A binder for this site on the UPF0033 domain-containing protein from Eubacteriales had to cover a largely nonpolar patch while accommodating the polar groups around it. The patch spanned a proline-rich loop and neighbouring helices, where aliphatic and aromatic side chains lay close to backbone groups, amides and charges that are costly to bury without a partner.

The target sequence was: MEVKDLDCLYEPCPIPLVRASQELKKMKTGDIVVLHSDQSCIGVMAEEWAKQNNYEIKVIEVDNGEWEVYIQK

The starting design, a 91-residue minibinder, was: GPPAGLAEELYAGFSEEEKEAIARAFESDPELKAILDKIKNAPEDITEADRERMEELILKVMGDNAAMFALGLLLFAVHSKDYEGLVRAIN

The predicted pose of the binder on its target:
């Protein structure tokens, strides 16, 4: 199982999800991408995107307006 | 943040099917097309109002992967100021 962190601080939505989509294509079933974002729109957008792609997702707000979005292939 | 000057690399990461769908999104959405045309022809005219407009489009594209990818490319180019990289990639 591989975990890949993407530093998406200061990137407007939907850029982090574009990057995550491209990384997940290179990864194996069960591997995880972790997005690190400071954009409040990221959780809602990521949940809708993961639903459409049948990825498992967990969104965690990490103190003071930062989010970690865990996406499993 | 995304690396500066790499809009071309972001675009290259799409499959051919995704690239075709992105092209159709630009053709079918006048607002996305207008922003792309401005980036191609007069990137110096991109304003904060244009950036705000693209952020408003986020809600419109939510749930449509091709439109989301198209908007993401535009925002990436504007954010990184890699207009020429985007133009080279999609041409």
């Amino acid at each position: 199982m591989e975990v890949k962190d993407l530093d998406c601080l200061y990137e407007p939505c939907p850029i982090p999800l574009v990057r995550a989509s491209q990384e997940l294509k290179k990864m194996k079933t069960g591997d995880i991408v972790v997005l690190h974002s400071d954009q409040s729109c990221i959780g809602v957008m990521a949940e809708e995107w993961a639903k459409q792609n049948n990825y498992e997702i967990k969104v965690i707000e990490v103190d003071n307006g930062e989010w970690e979005v865990y996406i499993q292939k | 943040g995304p690396p500066a000057g790499l809009a071309e690399e972001l675009y290259a990461g799409f499959s051919e099917e995704e690239k075709e769908a992105i092209a159709r999104a630009f053709e079918s959405d006048p607002e996305l097309k207008a922003i792309l045309d401005k980036i191609k022809n007069a990137p110096e005219d991109i304003t904060e109002a244009d950036r705000e407009r693209m952020e408003e489009l986020i809600l419109k594209v939510m749930g449509d992967n091709a439109a989301m990818f198209a908007l993401g490319l535009l925002l990436f180019a504007v954010h990184s100021k890699d207009y020429e990289g985007l133009v080279r990639a999609i041409n």

All structures and binding outcomes described here were predictions, with no affinity measurements behind them.

In the starting model, the binder's fourth and fifth helices met the target's P12–P14 loop and the adjacent helical surfaces, while binder residues L10, G13, F14 and E18 lay along target V18, Q22 and K25. Each design introduced one mutation into the parent sequence, meaning the best binder up to that point.

## Design 1: L75R

For L75R, the model expected binding to fall. Binder L75, in the fifth helix, only grazed target C13 and P14, and the arginine variant could not be placed with confidence. A long, charged side chain may have been hard to accommodate beside this nonpolar loop. Leucine was retained.

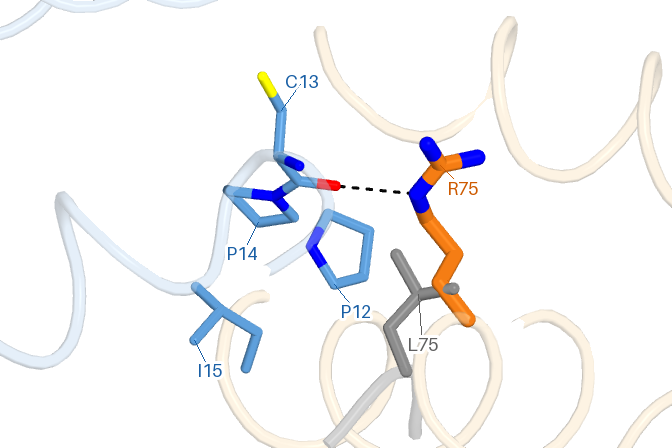
L75R near target P12, C13, P14 and I15, with the old side chain in gray, the new one in orange and target residues in blue. Dashes in these pictures mark polar contacts in a single prediction; the text follows the consensus of the predictions, so the two can differ.

## Design 2: F14V

With F14V present, the binder's hold on the target was predicted to loosen. F14, in the loop after the binder's first helix, rested against target V18. The variant gave no reliable binding geometry, so it could only be inferred that valine was too short to replace the ring. The parent was unchanged.

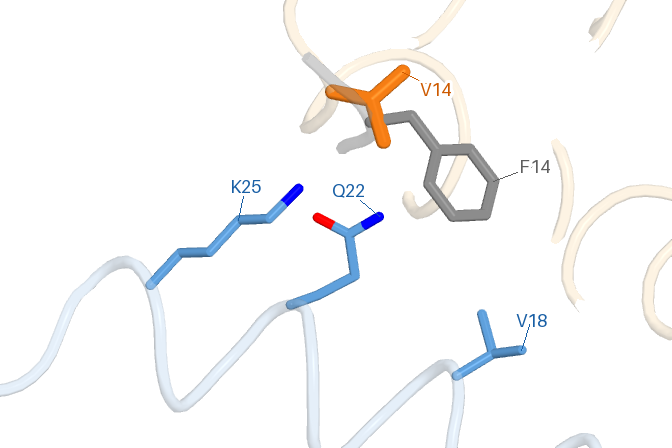
F14V beside target V18, Q22 and K25.

## Design 3: I58N

The I58N variant's predicted affinity rose far above that of the parent sequence. In the binder's fourth helix, I58 had lain against target C13, P14 and M45. Asparagine gave up P14, kept the other contacts and formed a hydrogen bond to the C13 backbone. Supplying that backbone with a polar partner probably outweighed the lost nonpolar surface. I58N was carried forward.

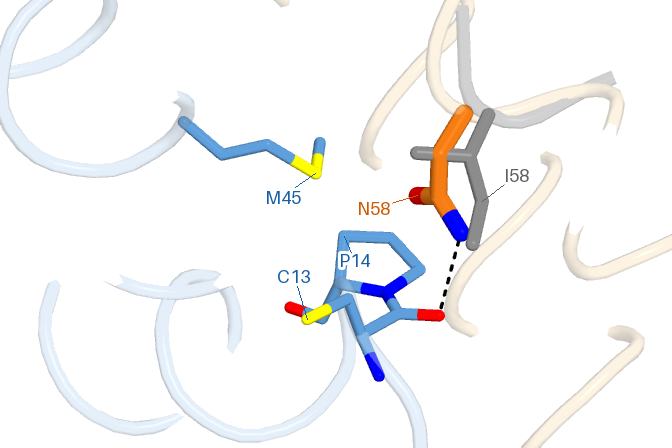
I58N with target C13, P14 and M45.

## Design 4: M68L

The M68L mutant was expected to bind less avidly than its parent. In that parent, M68 of the fifth helix reached target P14, L17 and W49, whereas leucine reached only P14 and L17. The shorter, branched chain apparently could not extend to the tryptophan ring, and methionine was kept.

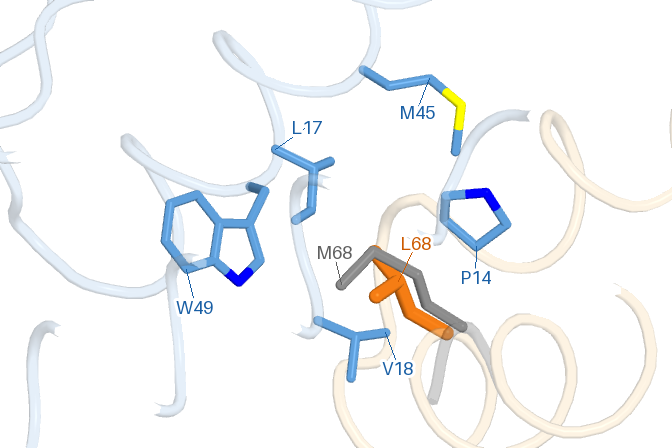
M68L among target P14, L17, V18, M45 and W49.

## Design 5: F69V

The computed verdict on F69V was much poorer binding. F69, in the binder's fifth helix, covered target V18 and S21, but valine met only V18. Elsewhere, binder F14, L71 and L75 lost their contacts with target V18, P14 and I15, respectively, suggesting that this replacement also unsettled the surrounding interface.

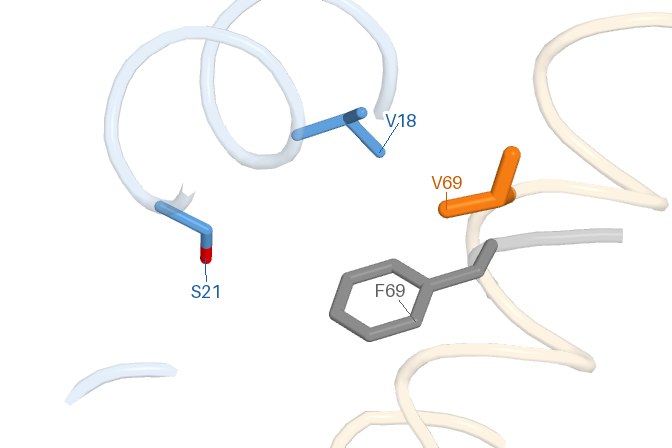
F69V facing target V18 and S21.

## Design 6: F69S

For F69S, the model expected binding to fall steeply. Serine lost the contact with target S21 and scarcely reached V18. Since both a smaller nonpolar residue and a small polar one fared badly, the position seemed to need the broad surface of phenylalanine, which stayed in the parent.

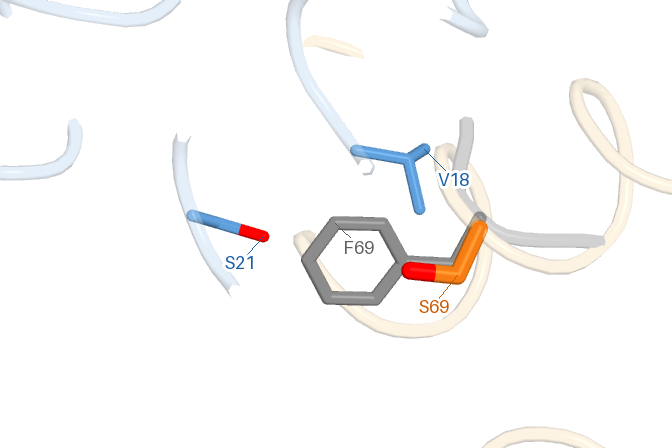
F69S facing target V18 and S21.

## Design 7: M62V

With M62V in place, the binder's hold was predicted to tighten. M62, in the fourth helix, had stretched across target V44, M45 and E48. Valine kept M45 and E48 but exchanged V44 for W49. A compact side chain may have fitted better against the tryptophan, with less flexibility to lose on binding. M62V joined I58N in the parent sequence.

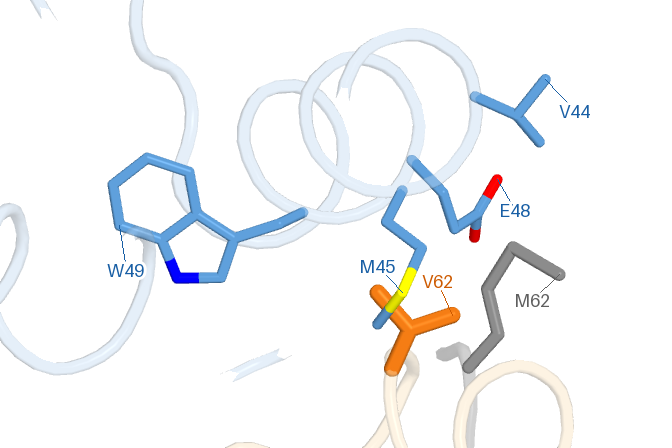
M62V against target V44, M45, E48 and W49.

## Design 8: M68F

The M68F variant's computed affinity sank far below that of the new parent. Phenylalanine preserved the contacts with target P14, L17 and W49 and added M45. However, binder V62 lost target M45, binder L71 lost target P14, and the packing of binder N58 moved from target C13 to P14. The rigid ring appeared to gain surface at its neighbours' expense.

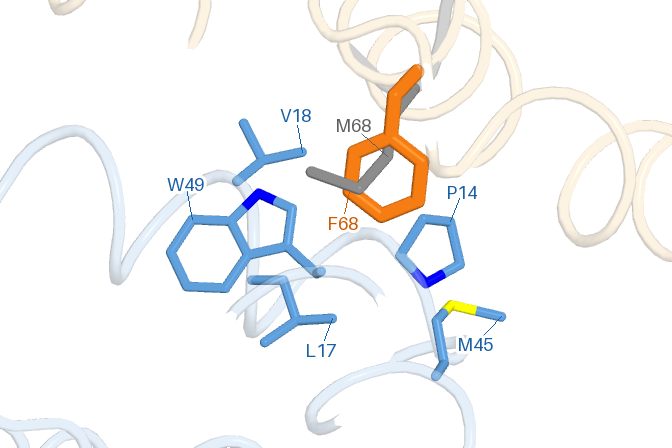
M68F among target P14, L17, V18, M45 and W49.

## Design 9: N65I

The N65I mutant was expected to bind far less avidly than the parent sequence. N65, in the binder's fifth helix, had been hydrogen-bonded to target N53. Isoleucine, whose side chain cannot form such a bond, merely brushed target W49. Binder H79 also lost its hydrogen bond to the target Y10 backbone, and binder M68 traded target P14 for M45. A new contact between binder L10 and target R19 seemingly did not offset these losses.

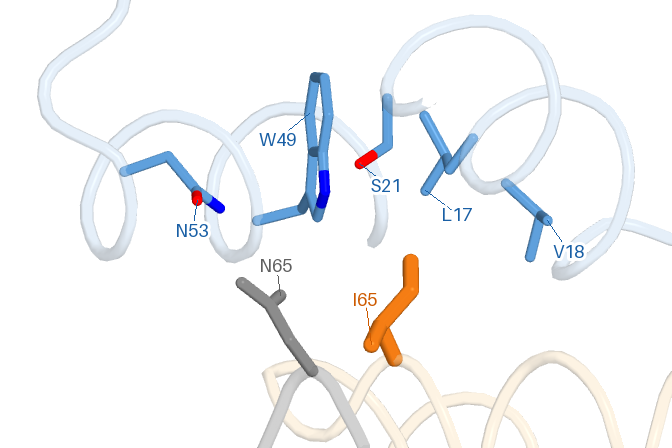
N65I with target L17, V18, S21, W49 and N53.

## Design 10: H79K

For H79K, the prediction came down to poorer binding. H79, in the binder's fifth helix, lay against target P12 and formed a hydrogen bond to the backbone of target Y10. Lysine kept only the proline contact, perhaps because its flexible chain could not position a donor as precisely as the imidazole ring did.

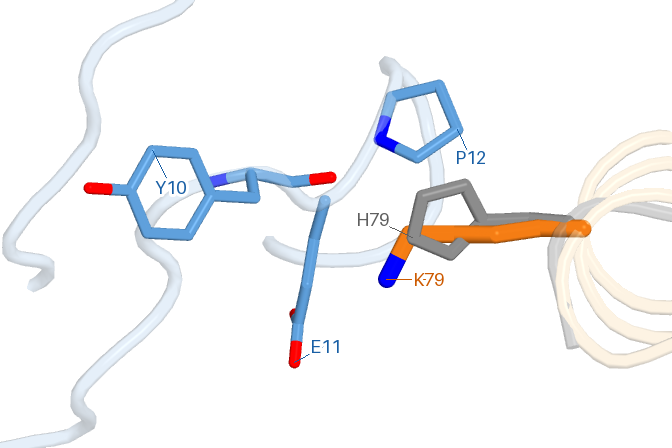
H79K beside target Y10, E11 and P12.

## Design 11: V62I

For V62I, the model expected binding to decline. Isoleucine, like valine, touched target M45 and E48, but it lost W49. The original methionine had also lacked that contact, which suggested that even one extra carbon disturbed the fit against the tryptophan. Valine remained in the parent.

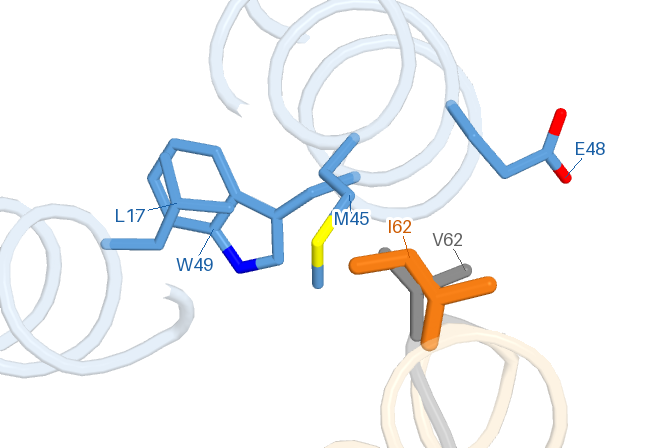
V62I with target L17, M45, E48 and W49.

## Design 12: G13K

Once G13K was introduced, the modelled hold on the target loosened greatly. G13, in the binder's first helix, made a backbone hydrogen bond to target K25. Lysine preserved it and added packing against target Q22, so the contacts did not explain the result. One possibility was that the end of this helix needed a backbone conformation more accessible to glycine.

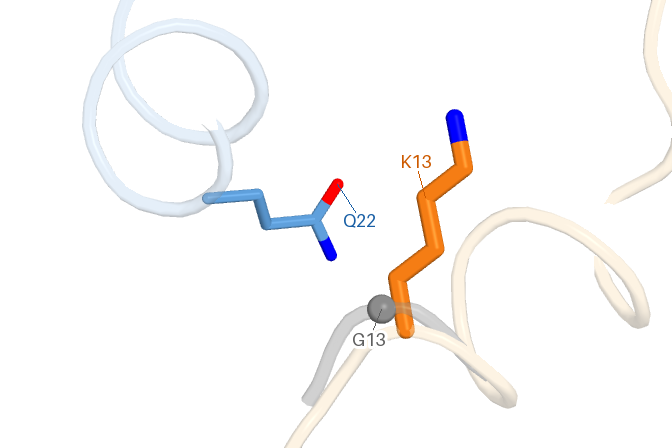
G13K next to target Q22.

## Design 13: F14L

The F14L variant's predicted affinity dropped far below the parent's. Binder F14 had contacted target V18 and Q22, whereas leucine only skimmed Q22, and the binder shifted on the target. Binder L10 moved from target V18 to R19 and binder L75 gained target P12, while binder N65 lost its bond to target N53 and binder F69 lost target S21. The ring thus seemed to help set the binder's overall position.

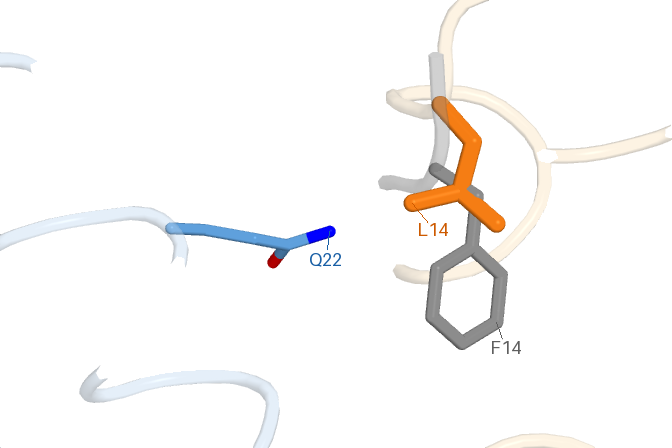
F14L near target Q22, with the old binder superimposed on the new pose.

## Design 14: V62F

The V62F mutant was expected to bind much less avidly than the parent sequence. Phenylalanine contacted target V44, M45 and E48, as methionine had, and missed W49, although binder L75 gained target I15. Of the residues examined at this position, only valine engaged W49, supporting the inference that a compact side chain fitted best.

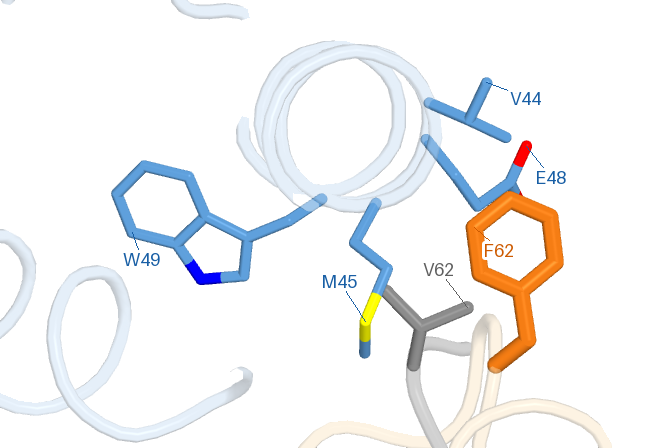
V62F against target V44, M45, E48 and W49.

## Design 15: L71K

The computed result for L71K was much poorer binding. L71, in the binder's fifth helix, rested on target P14, while lysine found no stable partner. Binder N58 lost its bond to the target C13 backbone, and both N58 and V62 parted from target M45. Binder N58 gained target P14, and binder L10 gained target I15 and R19, but these contacts probably could not repay the cost of a charge beside the nonpolar loop.

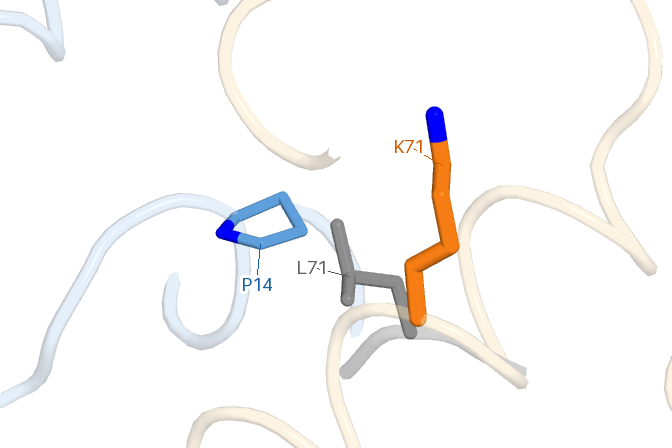
L71K next to target P14.

## Design 16: N65Y

For N65Y, the model expected binding to fall sharply. The hydrogen bond to target N53 disappeared, and tyrosine made no persistent contact with the target. Taken with the isoleucine variant, this suggested a need for a short polar group, which a hydroxyl at the far end of a ring could not meet.

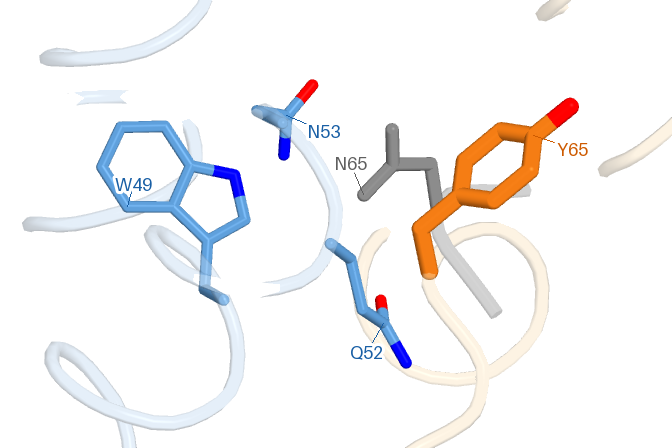
N65Y near target W49, Q52 and N53.

## Design 17: F14Y

With F14Y present, the binder's hold was predicted to weaken greatly. Tyrosine kept target V18 but lost Q22. Binder N58 also lost its bond to the target C13 backbone, and binder F69 and L71 parted from target S21 and P14, respectively, although binder L75 gained target P12. The position apparently tolerated neither an added hydroxyl nor a smaller aliphatic side chain.

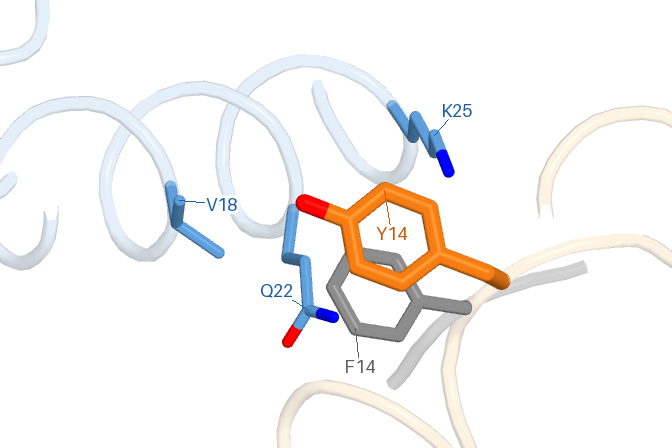
F14Y beside target V18, Q22 and K25.

## Design 18: E18W

The E18W variant's modelled affinity sank far below that of the parent sequence. E18, in the binder's second helix, lay against target K25 and formed a salt bridge with it. No dependable arrangement emerged for the tryptophan variant. Loss of the charge pair was a plausible cause, though added bulk may have contributed.

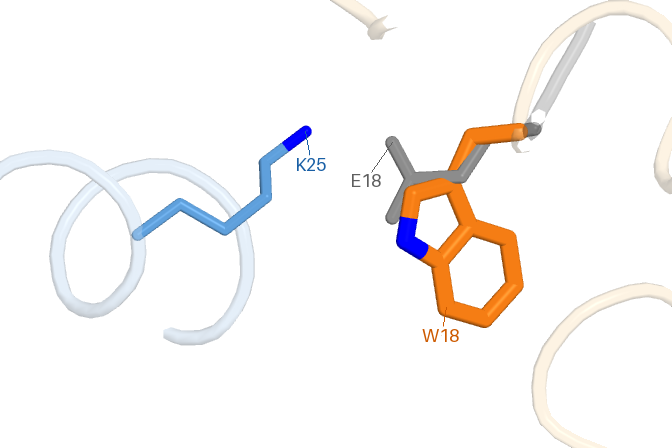
E18W near target K25, with the variant superimposed on the parent's pose.

## Design 19: F76A

The F76A mutant was expected to bind more avidly than the parent sequence. F76, in the binder's fifth helix, had leaned on target I15, which alanine hardly reached, and binder L10 moved from target V18 to R19. The contacts did not readily explain the gain, although relief of crowding or alanine's strong helical preference may have helped. F76A was retained.

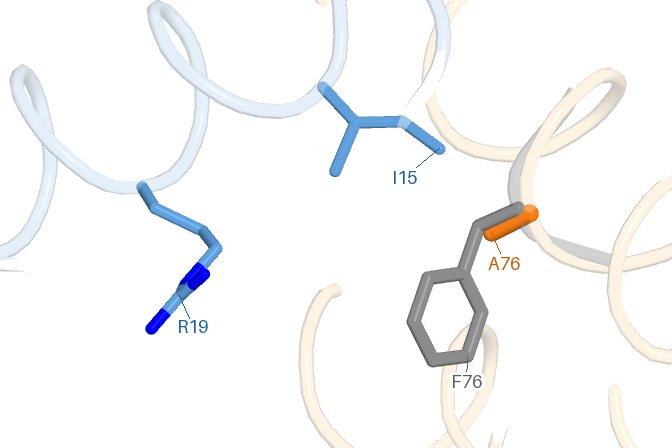
F76A with target I15 and R19.

## Requirements of the site

The best design combined I58N, M62V and F76A. It was predicted to bind far better than the starting design, and its interface was modelled with confidence.

Its sequence was: GPPAGLAEELYAGFSEEEKEAIARAFESDPELKAILDKIKNAPEDITEADRERMEELNLKVVGDNAAMFALGLLLAAVHSKDYEGLVRAIN

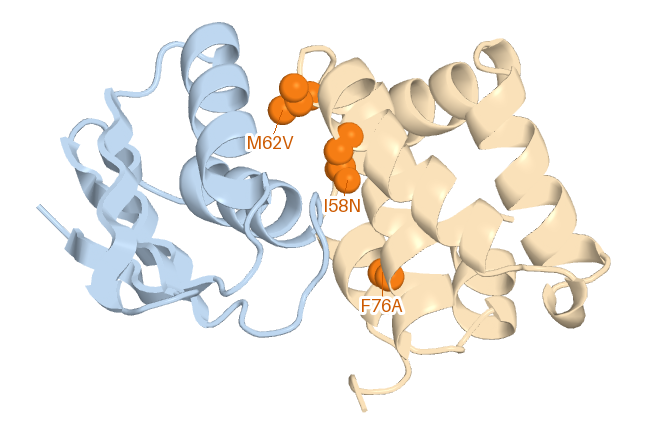
The final complex, with the target in pale blue, the binder in pale orange and the mutated side chains N58, V62 and A76 as orange spheres.

The predictions favored a closely fitted nonpolar core. This called for flexible methionine at binder position 68 against target P14, L17 and W49, leucine at 71 against target P14, and compact valine at 62 against target M45, E48 and W49. Phenylalanine was preferred at binder positions 14 and 69, where the rings shared target V18 and extended to Q22 and S21, respectively.

Around that core, the models favored well-placed polar partners: asparagine at binder position 58 for the target C13 backbone, asparagine at 65 for target N53 and, in the final model, W49, histidine at 79 for the target Y10 backbone, and glutamate at 18 for target K25. Glycine was preferred to lysine at binder position 13, and alanine to phenylalanine at 76.

The predictions argued against positive charge at binder positions 71 and 75, extra bulk at 62, a branched or aromatic residue at 68, replacement of the rings at 14 and 69, and removal of the side chains that supplied the hydrogen bonds and salt bridge.